Q: The target is a STAS domain-containing protein from Flavobacteriaceae: MALKITEQNGTFLVEGTINANTALNFQNHLETILNVYETLTIDIENVTEIDASGMNALRALYSNALIYNRPFYILGTGCKEVYDDFMFTNAA

The starting nanobody binder, numbered sequentially: QVQLVESGGGLVQAGGSLRLSCAASGRTSGILRLGWFRQAPGKERDIVAAILPFLRYTYYADSVKGRFTISRDNAKNTVYLQMNSLKPEDTAVYYCNALYVDASTGKWVNSWGQGTQVTVSS

A: Every structure and outcome here is a computed prediction, with nothing measured in a lab.

Q: The first candidate mutates the binder with F54S and W108V. F54, in CDR2, packs against target Y62, A65, L66 and N69 through P71. W108, in CDR3, touches target R59, Y62 and T89 and hydrogen-bonds to S63. What happens?

A: Predicted affinity is lower, and no reliable pose emerges. Shrinking both aromatics probably removes too much packing. The start remains the working design.

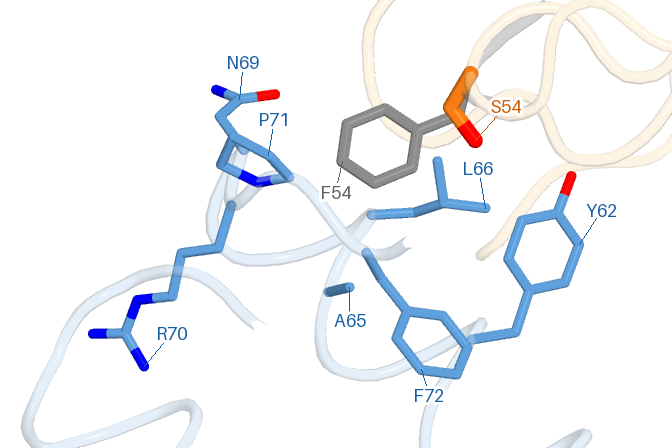
F54S beside target Y62, L66 and P71, with the old side chain gray, the new orange and target residues blue. In every panel, a dashed line is a polar contact in that particular model; a bond that most other predictions lack is treated as absent in the text.

Q: What about F54M and W108Y at the same positions?

A: This pair is predicted to bind better and becomes the working design. M54 keeps target Y62, A65 and L66, while Y108 hydrogen-bonds to S63 and meets T89 and A91. Both replacements likely retain useful bulk.

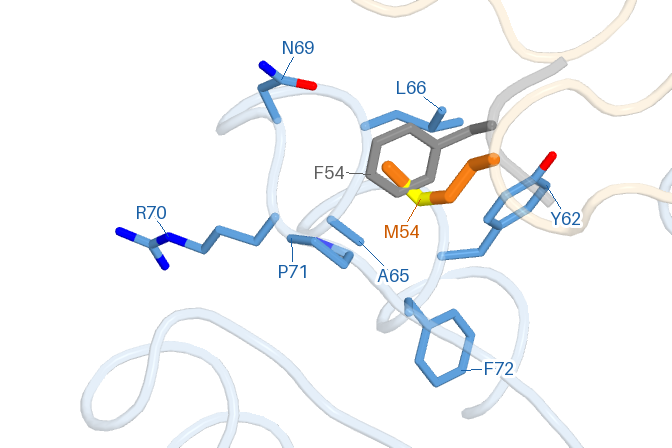
F54M near target Y62, A65 and L66.

Q: Next come L55M and Y57R in CDR2. L55 contacts target Y62, F72, Y83 and F86; Y57 touches K80, Y83 and M87 and hydrogen-bonds to D84.

A: The candidate underperforms badly in silico and is dropped. Without a trustworthy pose, the cause is unclear.

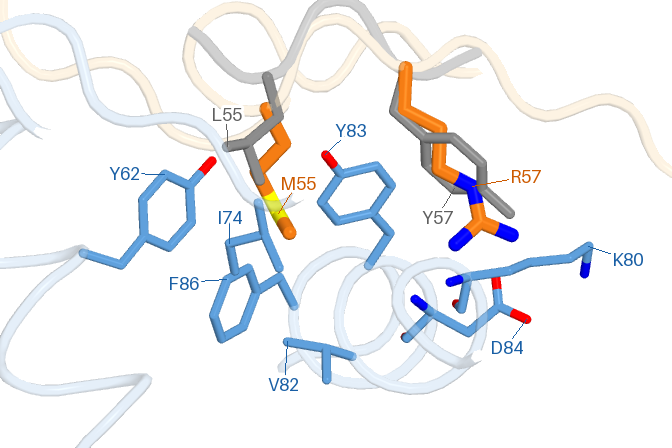
L55M and Y57R near target Y62, Y83 and D84.

Q: And G30E, R33Q and Y59V? In CDR1, G30 grazes target L66, while R33 hydrogen-bonds to the target backbone at M87 and T89. Y59 rests on target M87 and F88.

A: Predicted affinity is far lower, with no convincing complex. Glutamine may not reproduce arginine's bonds, though any of the three could contribute.

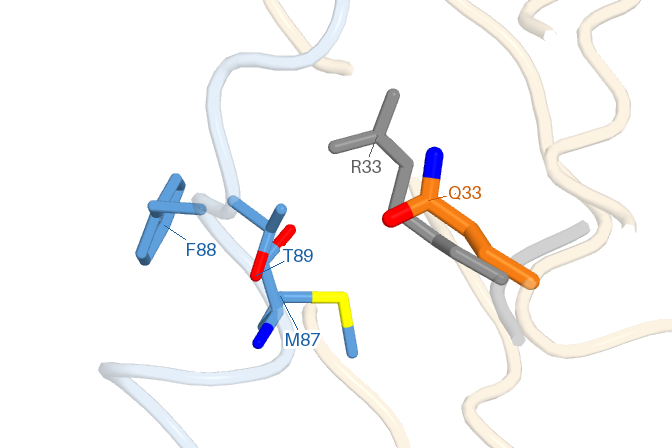
R33Q beside target M87, F88 and T89.

Q: How does R33H fare with V101A, which trims a CDR3 contact with target I67?

A: It is predicted to bind much worse, and its placement is uncertain. Histidine plausibly lacks the reach for R33's backbone partners.

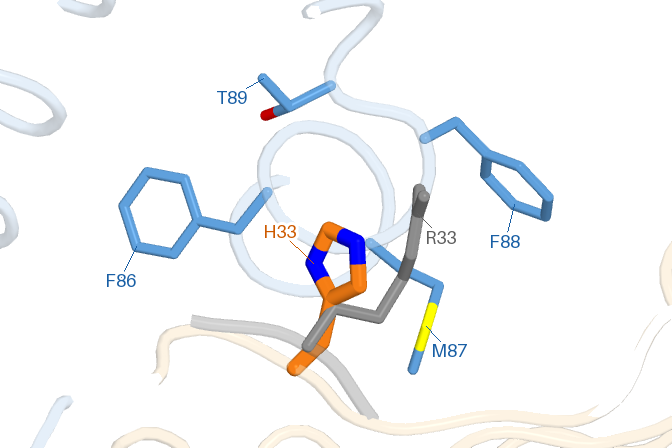
R33H beside target F86 through T89.

Q: Consider R56P, Y57R and Y108E. R56 hydrogen-bonds to target Y73, Y57 to D84 and Y108 to S63.

A: Together they are expected to reduce affinity. E108 forms a salt bridge with target R59, but P56 has no stable partner and R57 keeps only Y83. Binder L32 also loses its backbone bond to target Y62. The new charge pair apparently cannot offset these losses.

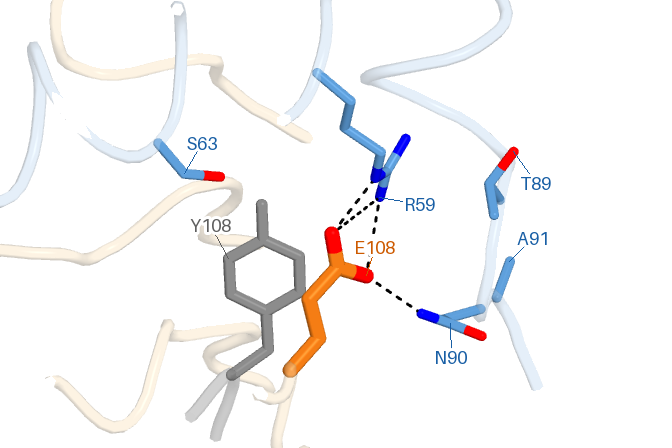
Y108E near target R59, S63 and N90.

Q: Suppose Y57R and Y108E come with M54F instead, replacing the methionine against target Y62, A65 and L66?

A: That is predicted to impair binding severely. No dependable pose is available to explain it, and the second candidate remains the working design.

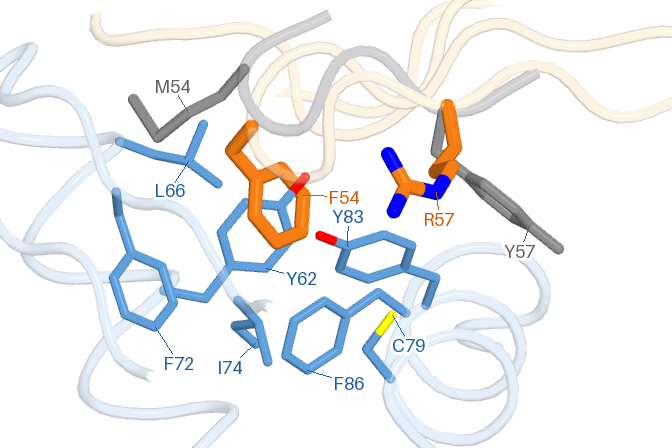
M54F and Y57R near target Y62, L66 and Y83.

Q: What of L32F, L52Y and Y57L? L32 sits against target Y62 and L66, L52 against Y83, F86 and M87, and Y57 bonds to D84.

A: The trio is predicted to bind far worse and finds no settled position. Rings may crowd the two leucine sites, and L57 cannot hydrogen-bond through its side chain.

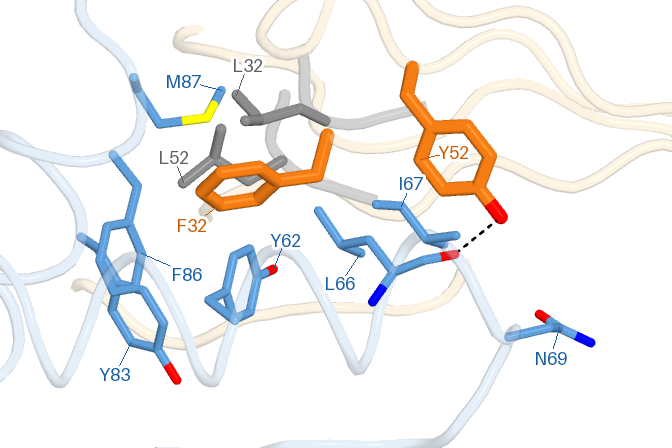
L32F and L52Y near target Y62, L66 and F86.

Q: Now R33Y with Y57R, changing the partners of the target's M87 and T89 backbone and of D84?

A: Predicted affinity is much lower, without a credible pose. Tyrosine probably cannot replace arginine's several hydrogen-bond donors at position 33.

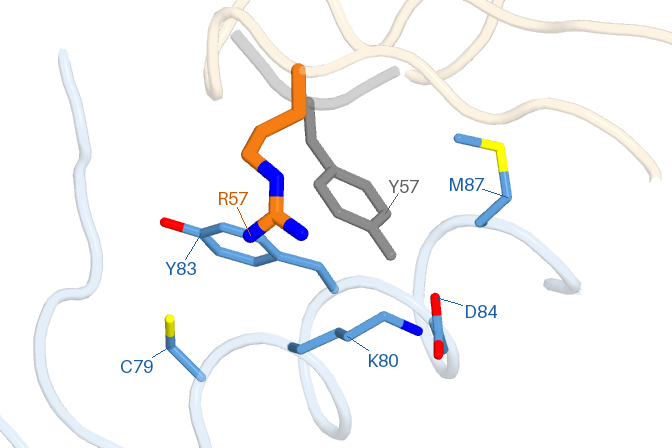
Y57R near target K80, Y83 and D84.

Q: Take P53I, L55M and R56P. P53 has no lasting contact, L55 lies among target aromatics, and R56 bonds to target Y73.

A: This outperforms in silico and becomes the working design. I53 still lacks a steady partner, M55 packs on target Y62, I74, Y83 and F86, and P56 on L75 and Y83. Binder R27 gains hydrogen bonds to target L66, I67 and N69, although L32 and R33 each lose one. The loop may fit the hydrophobic surface better, but no single mutation can be credited.

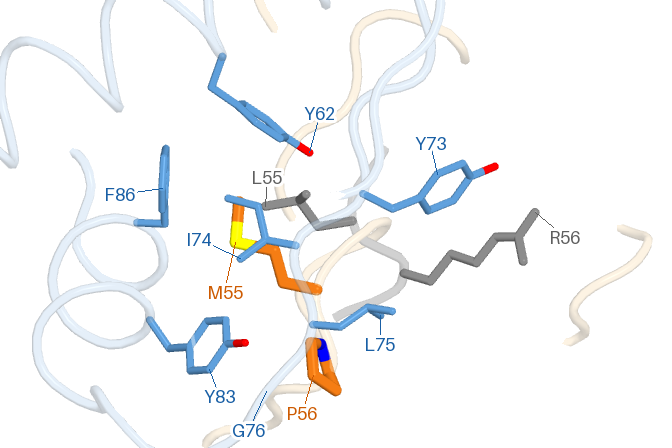
L55M and R56P near target I74, L75 and Y83.

Q: How about G30S, Y57R and K107D? G30 brushes target L66, Y57 packs on Y83 and M87 and bonds to D84, and K107 touches A92.

A: They are predicted to improve binding, giving a new working design. R57 keeps target Y83 and M87 and forms a salt bridge with D84. S30 still only skims L66, and D107 has no regular partner. Binder R33 adds bonds to the target backbone at F86 and T89, while R27 loses two. The salt bridge may help, but Y57R also appears in earlier losing candidates, so context probably matters.

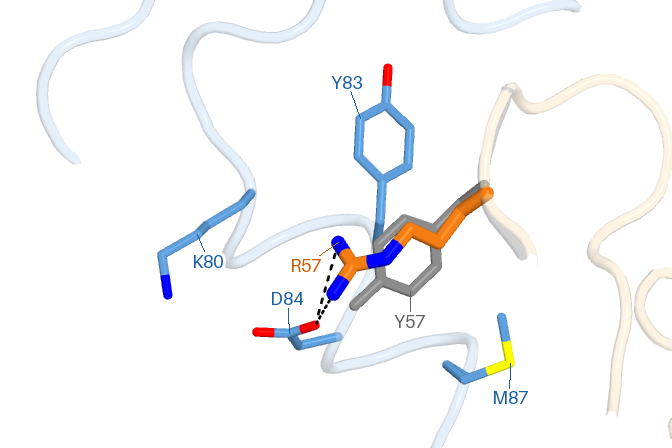
Y57R beside target Y83, D84 and M87.

Q: What do L32Y, R33I and A50G do? L32 now packs on target Y62, L66 and F86, R33 bonds to the backbone of F86, M87 and T89, and A50 grazes M87.

A: They are expected to reduce affinity sharply, leaving the pose unresolved. A likely contributor is that isoleucine's side chain donates no hydrogen bonds.

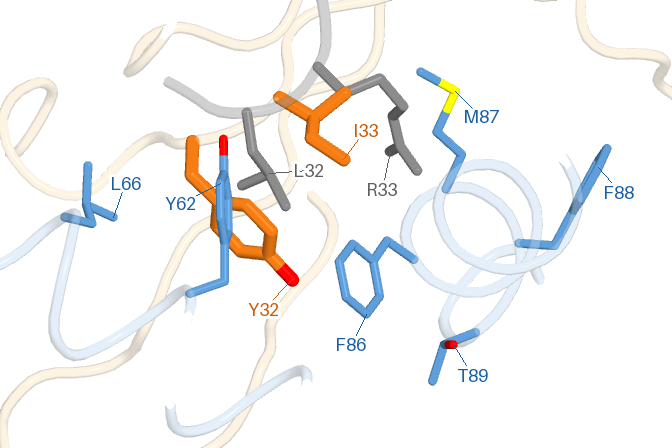
L32Y and R33I near target Y62, F86 and M87.

Q: And L32M and R33M, along with I53F, where isoleucine lightly touches target Y62?

A: Predicted affinity is again far lower, with no reliable arrangement. Methionine offers length at position 33 but no donors, suggesting that reach alone is insufficient.

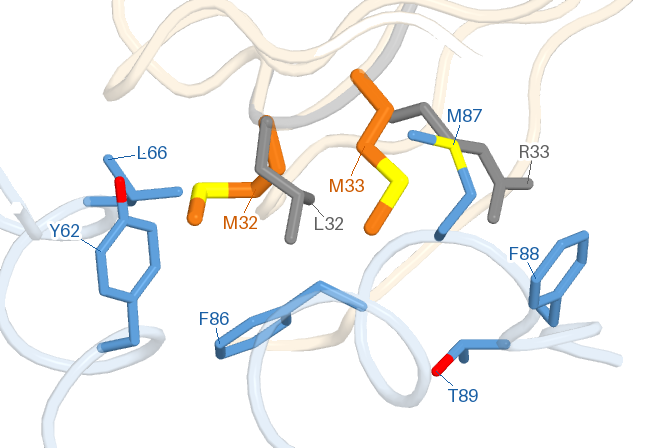
R33M and L32M near target Y62, F86 and T89.

Q: R33K keeps the positive charge, and L99S changes a CDR3 residue packed on target T89. What results?

A: The pair underperforms heavily in silico. K33 holds only target M87, and S99 loses steady contact. Arginine's branched tip seems better suited to spanning several backbone carbonyls, though the lost leucine may matter too.

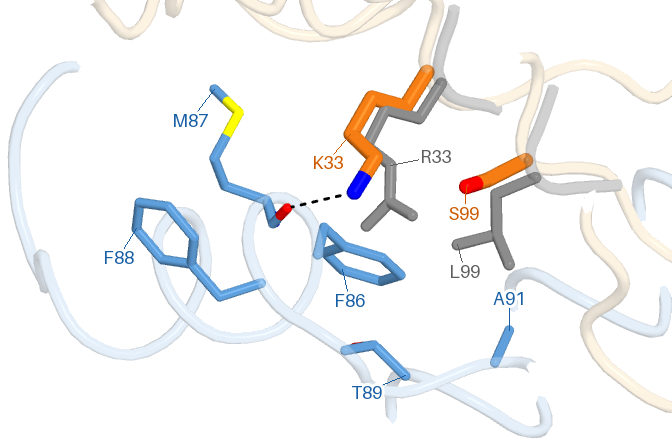
R33K and L99S near target M87 and T89.

Q: Then A50M, V101T and Y108L? A50 grazes target M87, V101 packs on S63, L66 and I67, and Y108 touches F86 and bonds to the backbone of R59 and S63.

A: This is predicted to bind much worse. M50 packs on target M87, but T101 only brushes S63, and L108 only T89 and N90. CDR3 appears to lose its hold on the target helix.

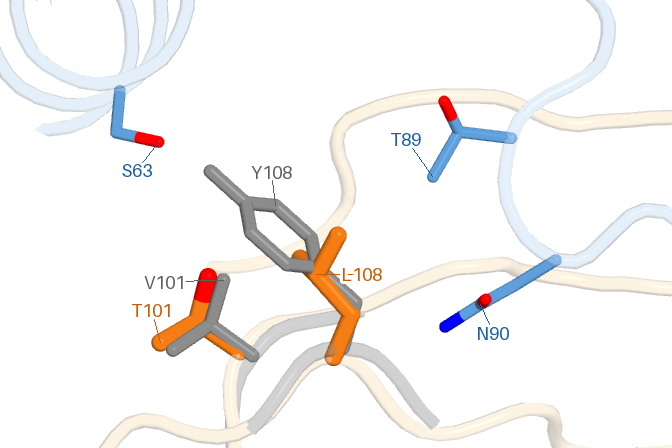
Y108L and V101T near target S63, T89 and N90.

Q: What about R33I with Y59T, altering the binder's contacts along target F86 through T89?

A: A large drop in affinity is predicted, with no clear pose. The pair likely removes both backbone bonds and aromatic cover from the same stretch.

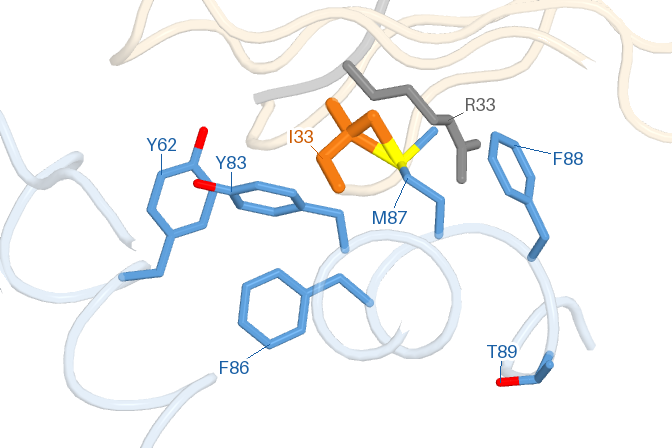
R33I beside target F86, M87 and T89.

Q: And R33P, A50L and Y108L, at the sites facing target M87 and S63?

A: They are predicted to impair binding greatly, and the placement is doubtful. Losing two hydrogen-bonding side chains is a plausible cause.

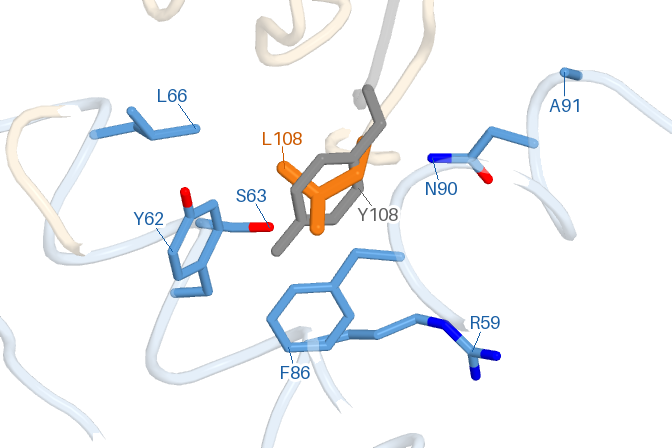
Y108L near target R59, S63 and F86.

Q: How do L32F and G106L fare? L32 contacts target Y62, L66 and F86, and G106's backbone bonds to target S63.

A: Predicted affinity is far lower. F32 keeps those contacts and adds target R59, but L106 loses the S63 bond and merely grazes I67. Binder R27, S29 and R33 each lose a hydrogen bond, so the added bulk may displace the loops.

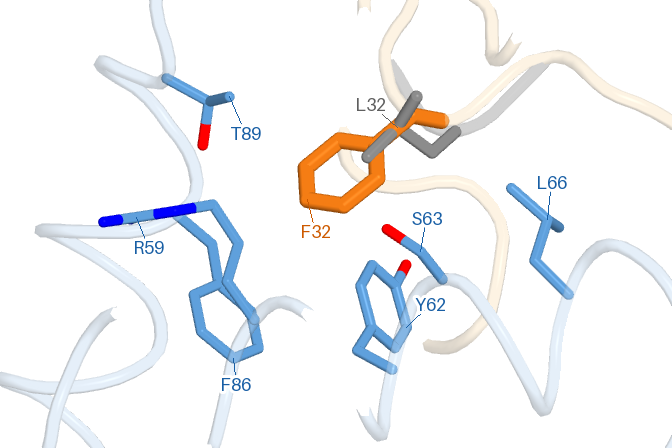
L32F near target R59, Y62, L66 and F86.

Q: Which design comes out best?

A: The eleventh candidate, predicted to bind far better than the start, with a confidently modelled interface. It carries G30S, P53I, F54M, L55M, R56P, Y57R, K107D and W108Y: QVQLVESGGGLVQAGGSLRLSCAASGRTSSILRLGWFRQAPGKERDIVAAILIMMPRTYYADSVKGRFTISRDNAKNTVYLQMNSLKPEDTAVYYCNALYVDASTGDYVNSWGQGTQVTVSS

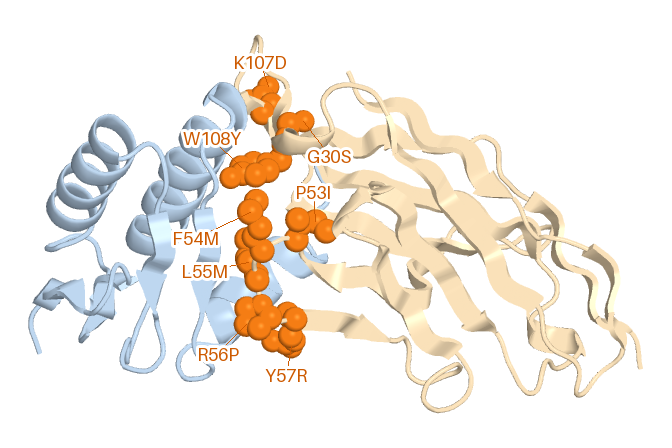
The final complex, target pale blue and binder pale orange, with side chains changed from the start as orange spheres.

Q: What does this target want from a binder?

A: The predictions favor arginine at binder position 33, bonding to the target backbone at F86, M87 and T89. They favor flexible hydrophobic side chains, L32, L52 and M55, against the patch around target Y62, Y83 and F86, with M54 along the target's F72 to I74 strand. Binder Y59 covers target M87 and F88, and R57 can pair with D84 in the final loop context. In CDR3, V101, G106 and Y108 hold the helix around target S63.

They disfavor replacing R33, even with lysine, putting rings at 32 or bulk at 106, and stripping the aromatic from 108. Because mutations always come in groups, each of these preferences is an inference.